# A minibinder and a YbjN domain, mutation by mutation

Our target was a YbjN domain-containing protein from Cytophagales.

Target sequence: MEHNLKYYYDIIENCIHRLGVDPVGCRSKDTEGHWSLKRGDITVWIDVWFIEREERAYFQVVAPIMEIPAGKTTRFYEDLLRLNDQLFGVAFTLYNHWCCLKVIREVNGLDPEEAYNMITRVGNYGIEYLKKLSKKYGDTGSRIDNRGGVAPGT

Starting minibinder: DDDDDDDDERRRRGEWEIDYAAATADLVARFIEAKGRLSSKADRRRNREVRDILREILELLRSGKVRNVSDYFEDEDDLDDFLDLFEELEEEEQ

Backbone model:
């Protein structure tokens, strides 16, 4: 089991290197299989870990985008659902009080180009929708705390 | 048009980089753990792991990647231990 995860850790760190970033600096020191990067004002979390109830390992990329606005929440949720119908390979999710972009898959059959595309797509959509949603909903006070890298979908 | 400043900021914001806040939080956690395994101040001052962690934090502060480390500590005693050791290292590493 752990030998399979190391293969995938190597894929992820090669992707980070392709982005022009030192993977060692992004690697969580306390939590195996966690990386944290910045793309402009967007924080991007990368996780590779085993989910016991699924008996399967997963690869996930998450970018917190903005706090759920205090008003217009029904309109906000509808906008996210309509955007999900249009996005490629990524979806908006809600976690705690945050609107996030997320993609998750099992690690079986993951190749380096697929991993790279998942990471870059979350980053690209993240920058785009931070700007667009903040403009539309007026709340730009996003502050991202380091949560230690454990995936929200566990 | 005249949105060159906005485009430049977007380009700078669009680059990938290390999450230095997360890296700093990790260093602080490692400092607390490493110094906690040592029973005396003299041991903490001489311990290579503790000193290496402090040097990494010093580099982050001097490079401007991090502005303040104090906010990463929850326990005042841990912060006091850090400040004592860090100020001593900082004087040595001028």
């Amino acid at each position: 089991m752990e030998h399979n995860l190391k293969y995938y850790y190597d894929i992820i760190e090669n992707c980070i290197h392709r982005l022009g970033v030192d993977p060692v600096g992004c690697r969580s020191k306390d939590t195996e299989g966690h990386w944290s990067l910045k793309r402009g004002d967007i924080t991007v979390w990368i996780d590779v870990w085993f989910i016991e109830r699924e008996e399967r390992a997963y690869f996930q990329v998450v970018a917190p985008i903005m706090e759920i606005p205090a008003g217009k929440t029904t309109r906000f949720y509808e906008d996210l659902l309509r955007l999900n119908d249009q996005l490629f390979g990524v979806a908006f999710t809600l976690y705690n009080h945050w609107c996030c972009l997320k993609v998750i898959r099992e690690v079986n059959g993951l190749d380096p180009e697929e991993a790279y595309n998942m990471i870059t797509r979350v980053g690209n959509y993240g920058i785009e929708y931070l700007k667009k949603l903040s403009k539309k909903y007026g709340d730009t006070g996003s502050r991202i705390d380091n949560r230690g890298g454990v995936a929200p979908g566990t | 048009d005249d949105d060159d400043d906005d485009d430049d900021e977007r380009r700078r914001r669009g680059e990938w980089e290390i999450d230095y806040a997360a890296a700093t939080a990790d260093l602080v956690a490692r400092f607390i753990e490493a110094k906690g395994r040592l029973s005396s101040k003299a041991d903490r001052r001489r311990n290579r792991e503790v000193r290496d962690i402090l040097r990494e934090i010093l580099e982050l502060l001097r490079s401007g990647k991090v502005r303040n480390v104090s906010d990463y500590f929850e326990d005042e005693d841990d912060l006091d231990d850090f400040l004592d050791l860090f100020e001593e290292l900082e004087e040595e590493e001028q």

Every structure here was predicted, and computation rather than measurement decided whether a mutation helped binding, hurt it or left it alone.

## The binder's first strand and its neighbors

We began with E15D+D26K, which ranked lower than the starting design. In a binder loop, Asp15 kept the backbone hydrogen bond that Glu15 had made with target Gly40. In the binder's second helix, Lys26 traded Asp26's hydrogen bond to the backbone of target Lys29 for one to Arg27. That trade may have hurt, but the mutations were not tested separately.

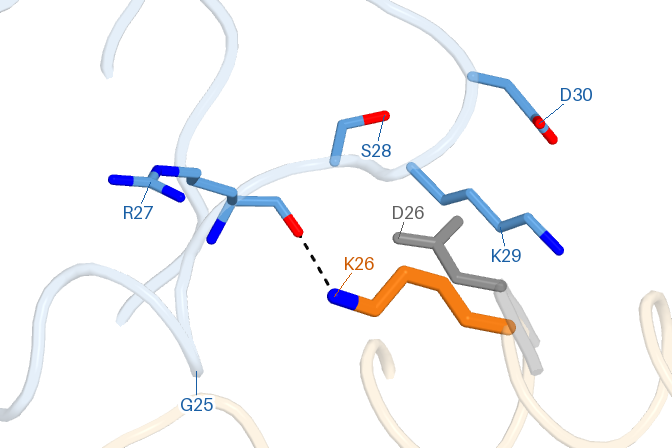
D26K near target Arg27, Ser28, Lys29 and Asp30, with the old side chain gray, the new one orange and the target blue. The close-ups each come from a single predicted structure, whose polar contacts are dashed; the text goes by what most predictions agree on, which may be fewer bonds.

E17V, in the binder's first strand, also ranked lower. Valine preserved the backbone hydrogen bond to target Lys38 and added side-chain contact with it, so the contacts offered no explanation.

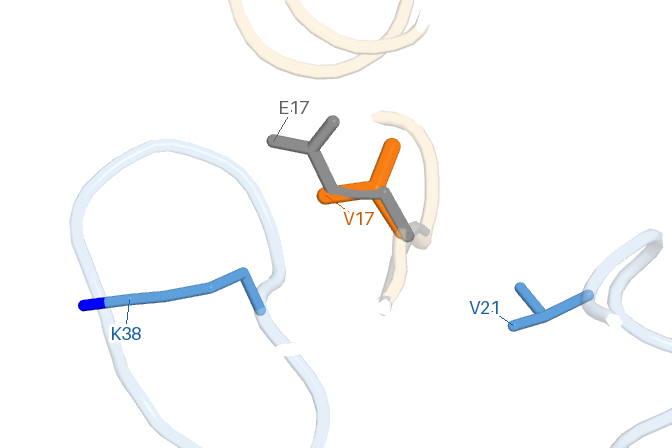
E17V beside target Val21 and Lys38.

Next door, W16Q ranked far lower. The binder's tryptophan had nestled among target Leu19, Leu37, Arg39, Val44, Ile119 and Gly123, a largely hydrophobic patch. With glutamine, the binder could not be placed reliably. Presumably a smaller, polar side chain could not replace that broad aromatic surface.

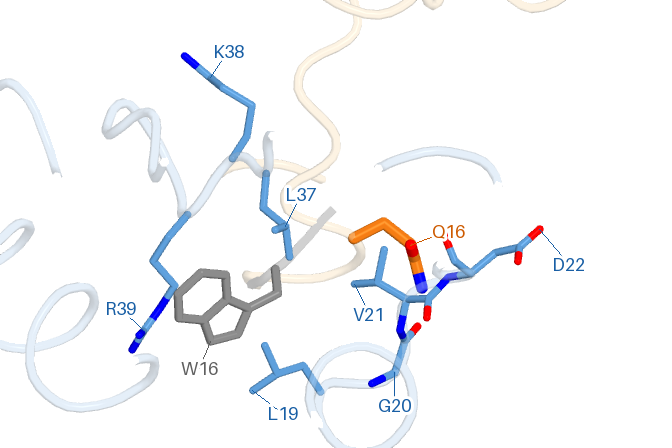
W16Q laid onto the earlier pose, near target Leu19, Leu37 and Arg39.

What about a ring at binder position 17? E17Y ranked about level with the start. Tyrosine kept the backbone bond to target Lys38, leaned against that residue and hydrogen-bonded to the backbone of Gly40. Meanwhile, binder Asp19 lost its backbone bond to target Ser36, perhaps offsetting those gains.

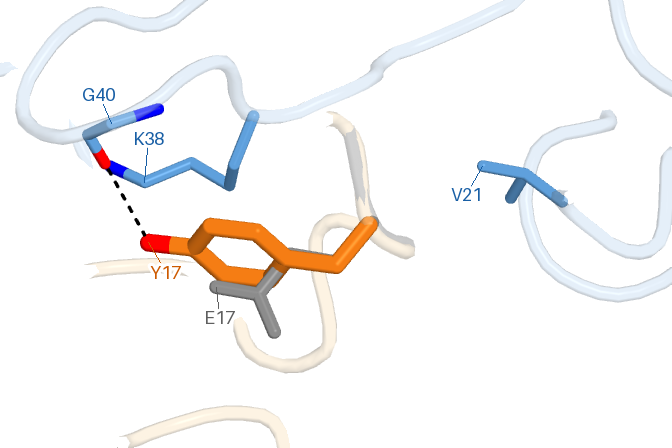
E17Y with target Val21, Lys38 and Gly40.

R13Y+E17Q left the ranking much as it was. Arg13, in the binder's first helix, had only grazed target Arg39 and Ile127, whereas tyrosine rested against both and against Asn124. Binder Glu9 gained a hydrogen bond to that asparagine, and Gln17 kept the backbone bond to target Lys38. The extra contact brought no evident benefit.

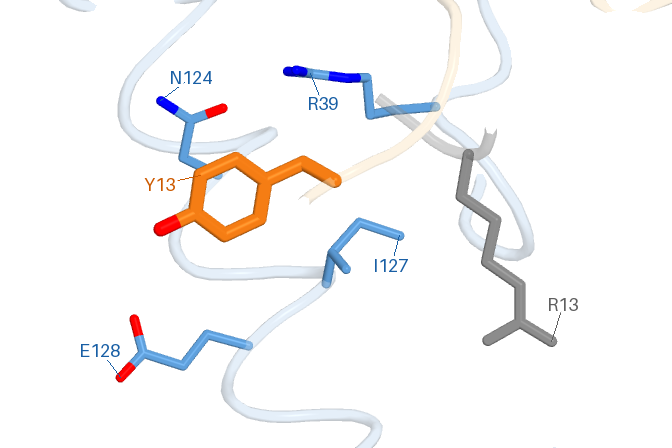
R13Y near target Arg39, Asn124 and Ile127, with the old binder laid onto the new pose.

With D19T, the design ranked far lower. Binder Asp19, in the loop after the strand, had hydrogen-bonded to target Ser36 through both backbone and side chain, while lying against Leu37 and Lys38. Threonine left no dependable pose. Its branched, neutral side chain probably could not mimic the carboxylate.

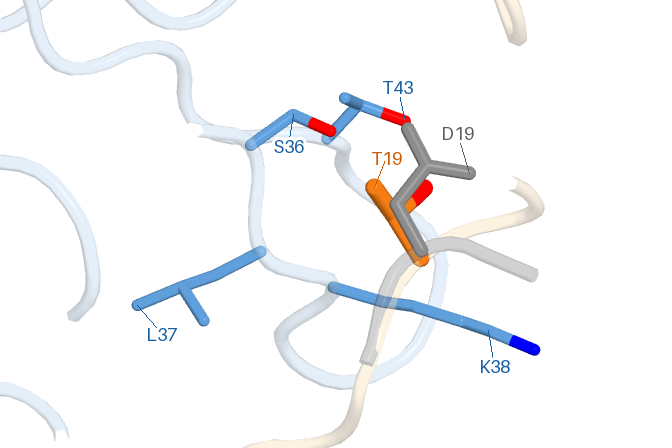
D19T with target Ser36, Leu37, Lys38 and Thr43.

The charge reversal E15R made little difference to the ranking. The binder's backbone bond to target Gly40 disappeared, and arginine merely brushed Lys38, Arg39 and Gly40. That bond seemed dispensable.

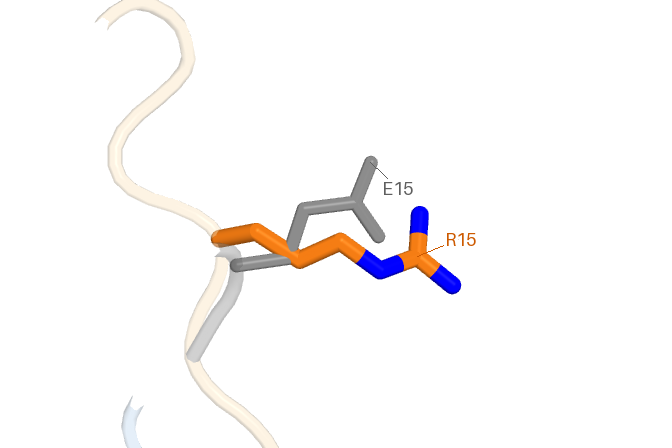
E15R, with no target residue close enough to be drawn.

D19M ranked far lower than the start, and it too gave no trustworthy pose. Methionine offered hydrophobic bulk but little hydrogen bonding, which again suggested that aspartate's polar fit at target Ser36 mattered. We still had the starting sequence as the best design so far.

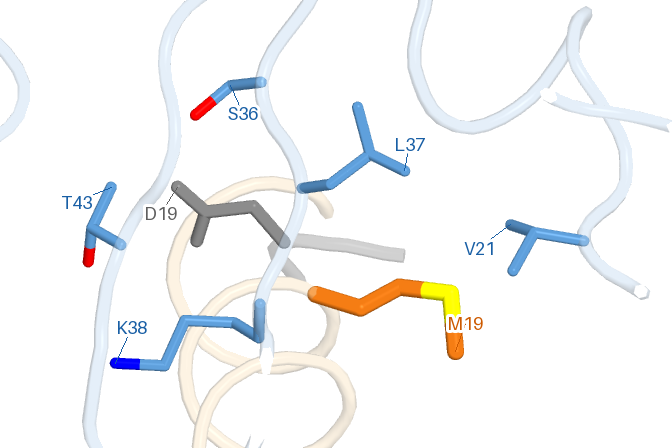
D19M laid onto the earlier pose, near target Ser36, Leu37 and Lys38.

## The second helix, the strand and the target's Lys29 loop

D26S+R30A ranked higher and became the best design so far. Binder Asp26 had sat near target Asp30, acid against acid. Serine removed that pairing, kept the hydrogen bond to the backbone of target Lys29 and also touched Ser28. Binder Ala30 still met Lys29, now without arginine's positive charge.

New contacts appeared too: binder Ile18 with target Cys26, binder Leu27 with target Lys29, and binder Ala29 with target Asp30. Smaller, neutral side chains may have let the helix settle closer, though neither mutation could be credited alone.

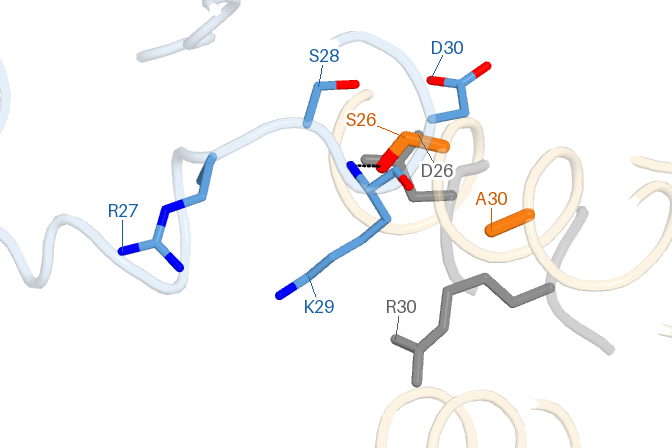
D26S+R30A beside target Arg27, Ser28, Lys29 and Asp30.

On this new background, E17V ranked on a par with the best design so far. Valine again kept the backbone bond and added contact with target Lys38, while binder Arg10 gained a hydrogen bond to the backbone of target Gly20. Its earlier penalty thus appeared to depend on context.

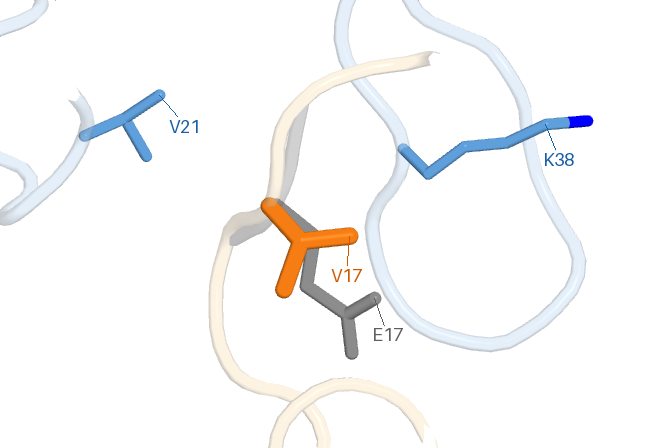
E17V near target Val21 and Lys38.

S26F ranked far lower. The ring reached target Arg27, Ser28, Lys29, His34 and Ser36, but serine's hydrogen bond was gone. So were binder Asp19's backbone bond to target Ser36 and binder Ala29's contact with target Asp30. Notice that touching more residues did not help: the bulk may have disturbed the surrounding fit.

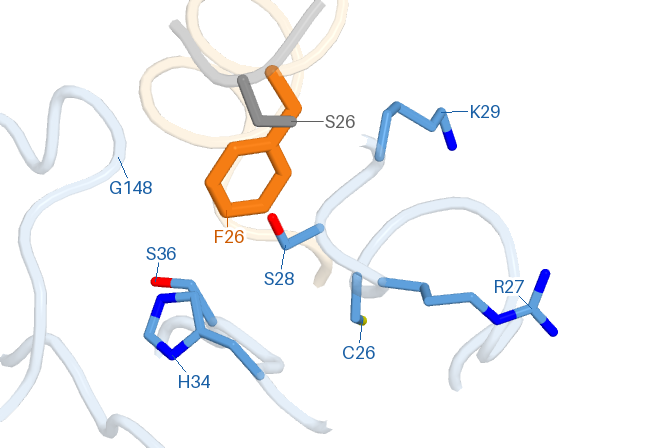
S26F among target Arg27, Ser28, Lys29, His34 and Ser36.

Back in the binder's first helix, R13K+G14S held about the same rank. In the best design so far, Arg13 had a backbone hydrogen bond to target Gly40 and a salt bridge to Asp41; lysine made only glancing contacts. Binder Ser14 preserved glycine's backbone bond to target Arg39, and binder Glu17 gained contact with target Lys38. This end seemed forgiving.

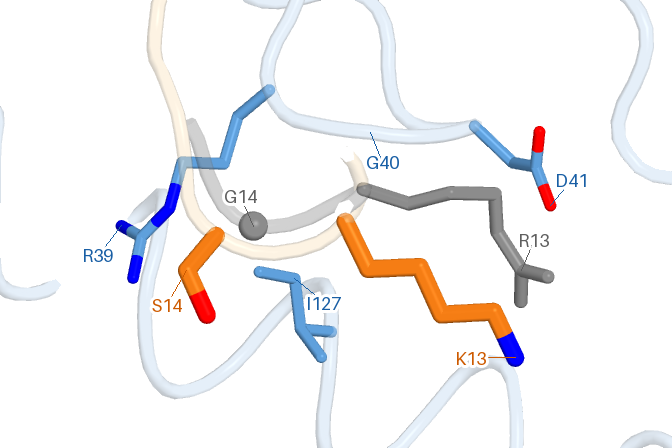
R13K+G14S near target Arg39, Gly40, Asp41 and Ile127.

E56R, in the binder's fourth helix, ranked lower. Glutamate had formed a salt bridge with target Lys29, and arginine put a positive charge beside that lysine instead. Attraction turning into repulsion was the likely cause.

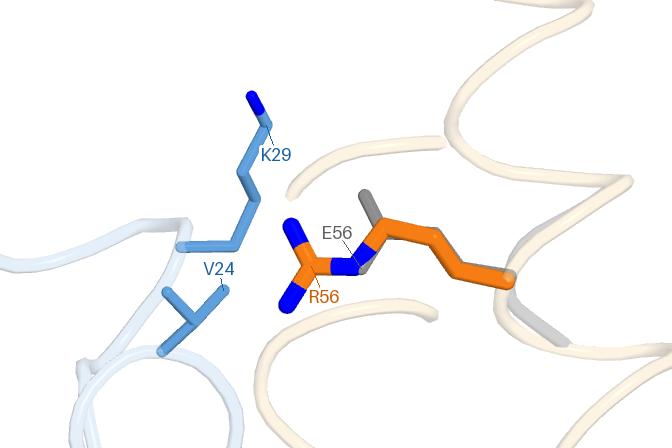
E56R with target Val24 and Lys29.

A23L ranked higher and was carried forward as the best design so far. In the binder's second helix, alanine had scarcely reached target Gly25, while leucine settled against both Gly25 and Lys29. Glycine leaves room for a neighbor, and lysine has a hydrocarbon stem, so leucine plausibly filled a gap. That apparently outweighed losing binder Ile18's contact with target Cys26 and binder Asp19's backbone bond to target Ser36.

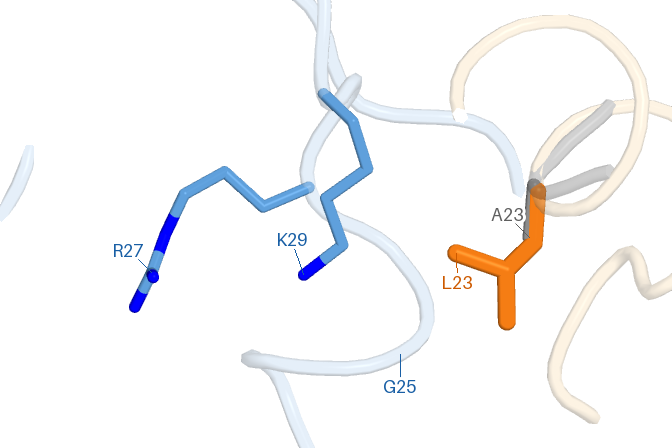
A23L beside target Gly25, Arg27 and Lys29.

S26T added only a methyl group, yet ranked far lower. Threonine still touched target Lys29 but lost serine's hydrogen bond and its contact with Ser28. Binder Leu23 and Leu27 came away from target Lys29, and binder Ala29 from target Asp30. The branch perhaps crowded a snug site and shifted the helix.

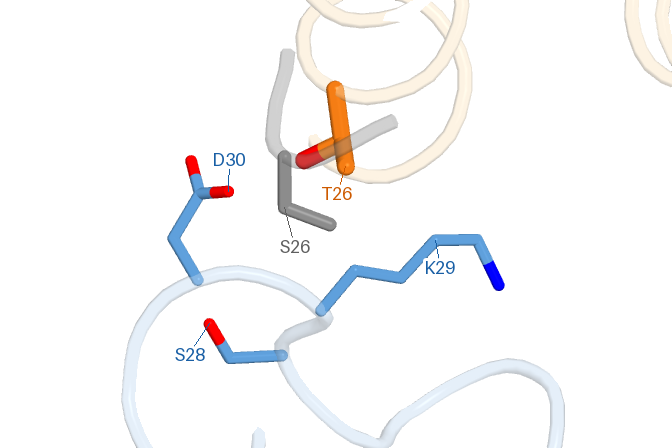
S26T near target Ser28, Lys29 and Asp30.

## The Asp19 loop, the outer surface and the strand

D19M, now on the leucine-bearing design, again ranked far lower, with no reliable pose. Before this mutation, binder Asp19 had already lost its backbone bond to target Ser36, but retained its side-chain bond and its contacts with Leu37 and Lys38. That pointed to the side chain as the important part.

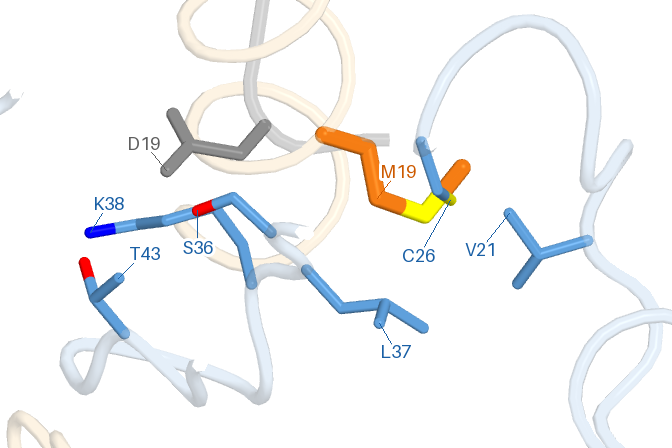
D19M laid onto the earlier pose, near target Cys26, Ser36, Leu37 and Lys38.

For E90A, the ranking was essentially unchanged. Neither glutamate nor alanine at this spot in the binder's fifth helix made lasting contact with the target, so there was little to gain or lose.

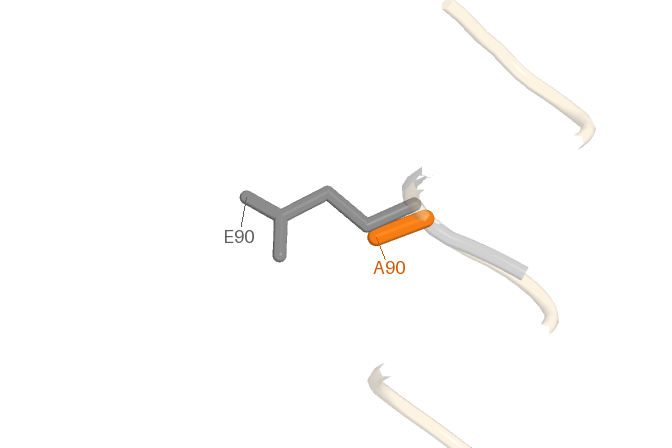
E90A, with no target residue near enough to be shown.

E17V returned and roughly tied with the best design so far. Valine once more kept the backbone bond and lay against target Lys38. Binder Arg11 picked up a hydrogen bond to the backbone of target Gly40 and a salt bridge to Asp41, but the mutation was not kept.

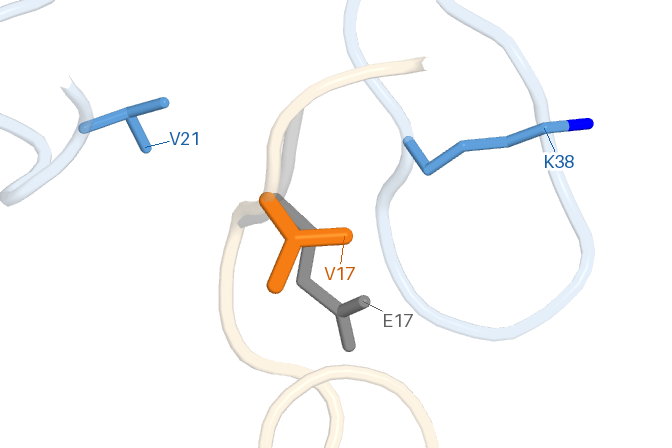
E17V alongside target Val21 and Lys38.

## What this target wants

The best design overall carried A23L+D26S+R30A. It ranked far higher than the start, with a confidently predicted interface.

Final sequence: DDDDDDDDERRRRGEWEIDYAALTASLVAAFIEAKGRLSSKADRRRNREVRDILREILELLRSGKVRNVSDYFEDEDDLDDFLDLFEELEEEEQ

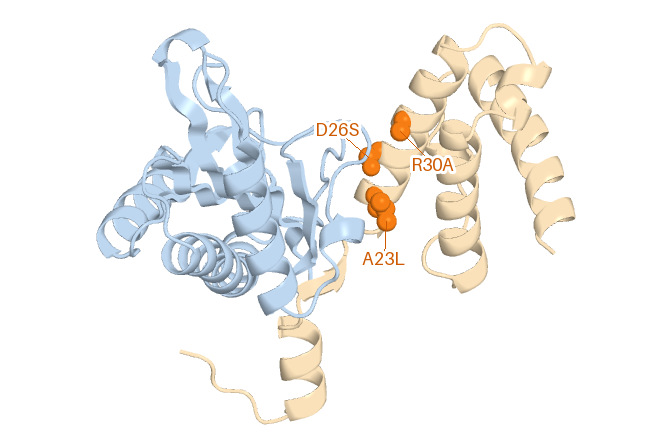
The final complex, with the target pale blue, the binder pale orange and the side chains that differ from the start as orange spheres.

So, what should you take away? Along the binder's strand and adjoining loop, the predictions favored a large aromatic residue, Trp16, against the target's hydrophobic patch, and Asp19 hydrogen-bonded to target Ser36. Binder positions 14 and 17 bonded through their backbones, and no substitution tried at 13, 14, 15 or 17 brought a gain.

Around target Lys29, the predictions favored a hydrophobic leucine at binder position 23, a small, unbranched, hydrogen-bonding serine at 26 together with alanine at 30, and an acidic glutamate at 56. Binder Leu27 and Ala29 completed the fit against that loop.

They argued against glutamine at binder position 16, threonine or methionine at 19, bulk or branching at 26, and a positive charge at 56. Above all, they favored a close, chemically matched fit over simply adding contacts.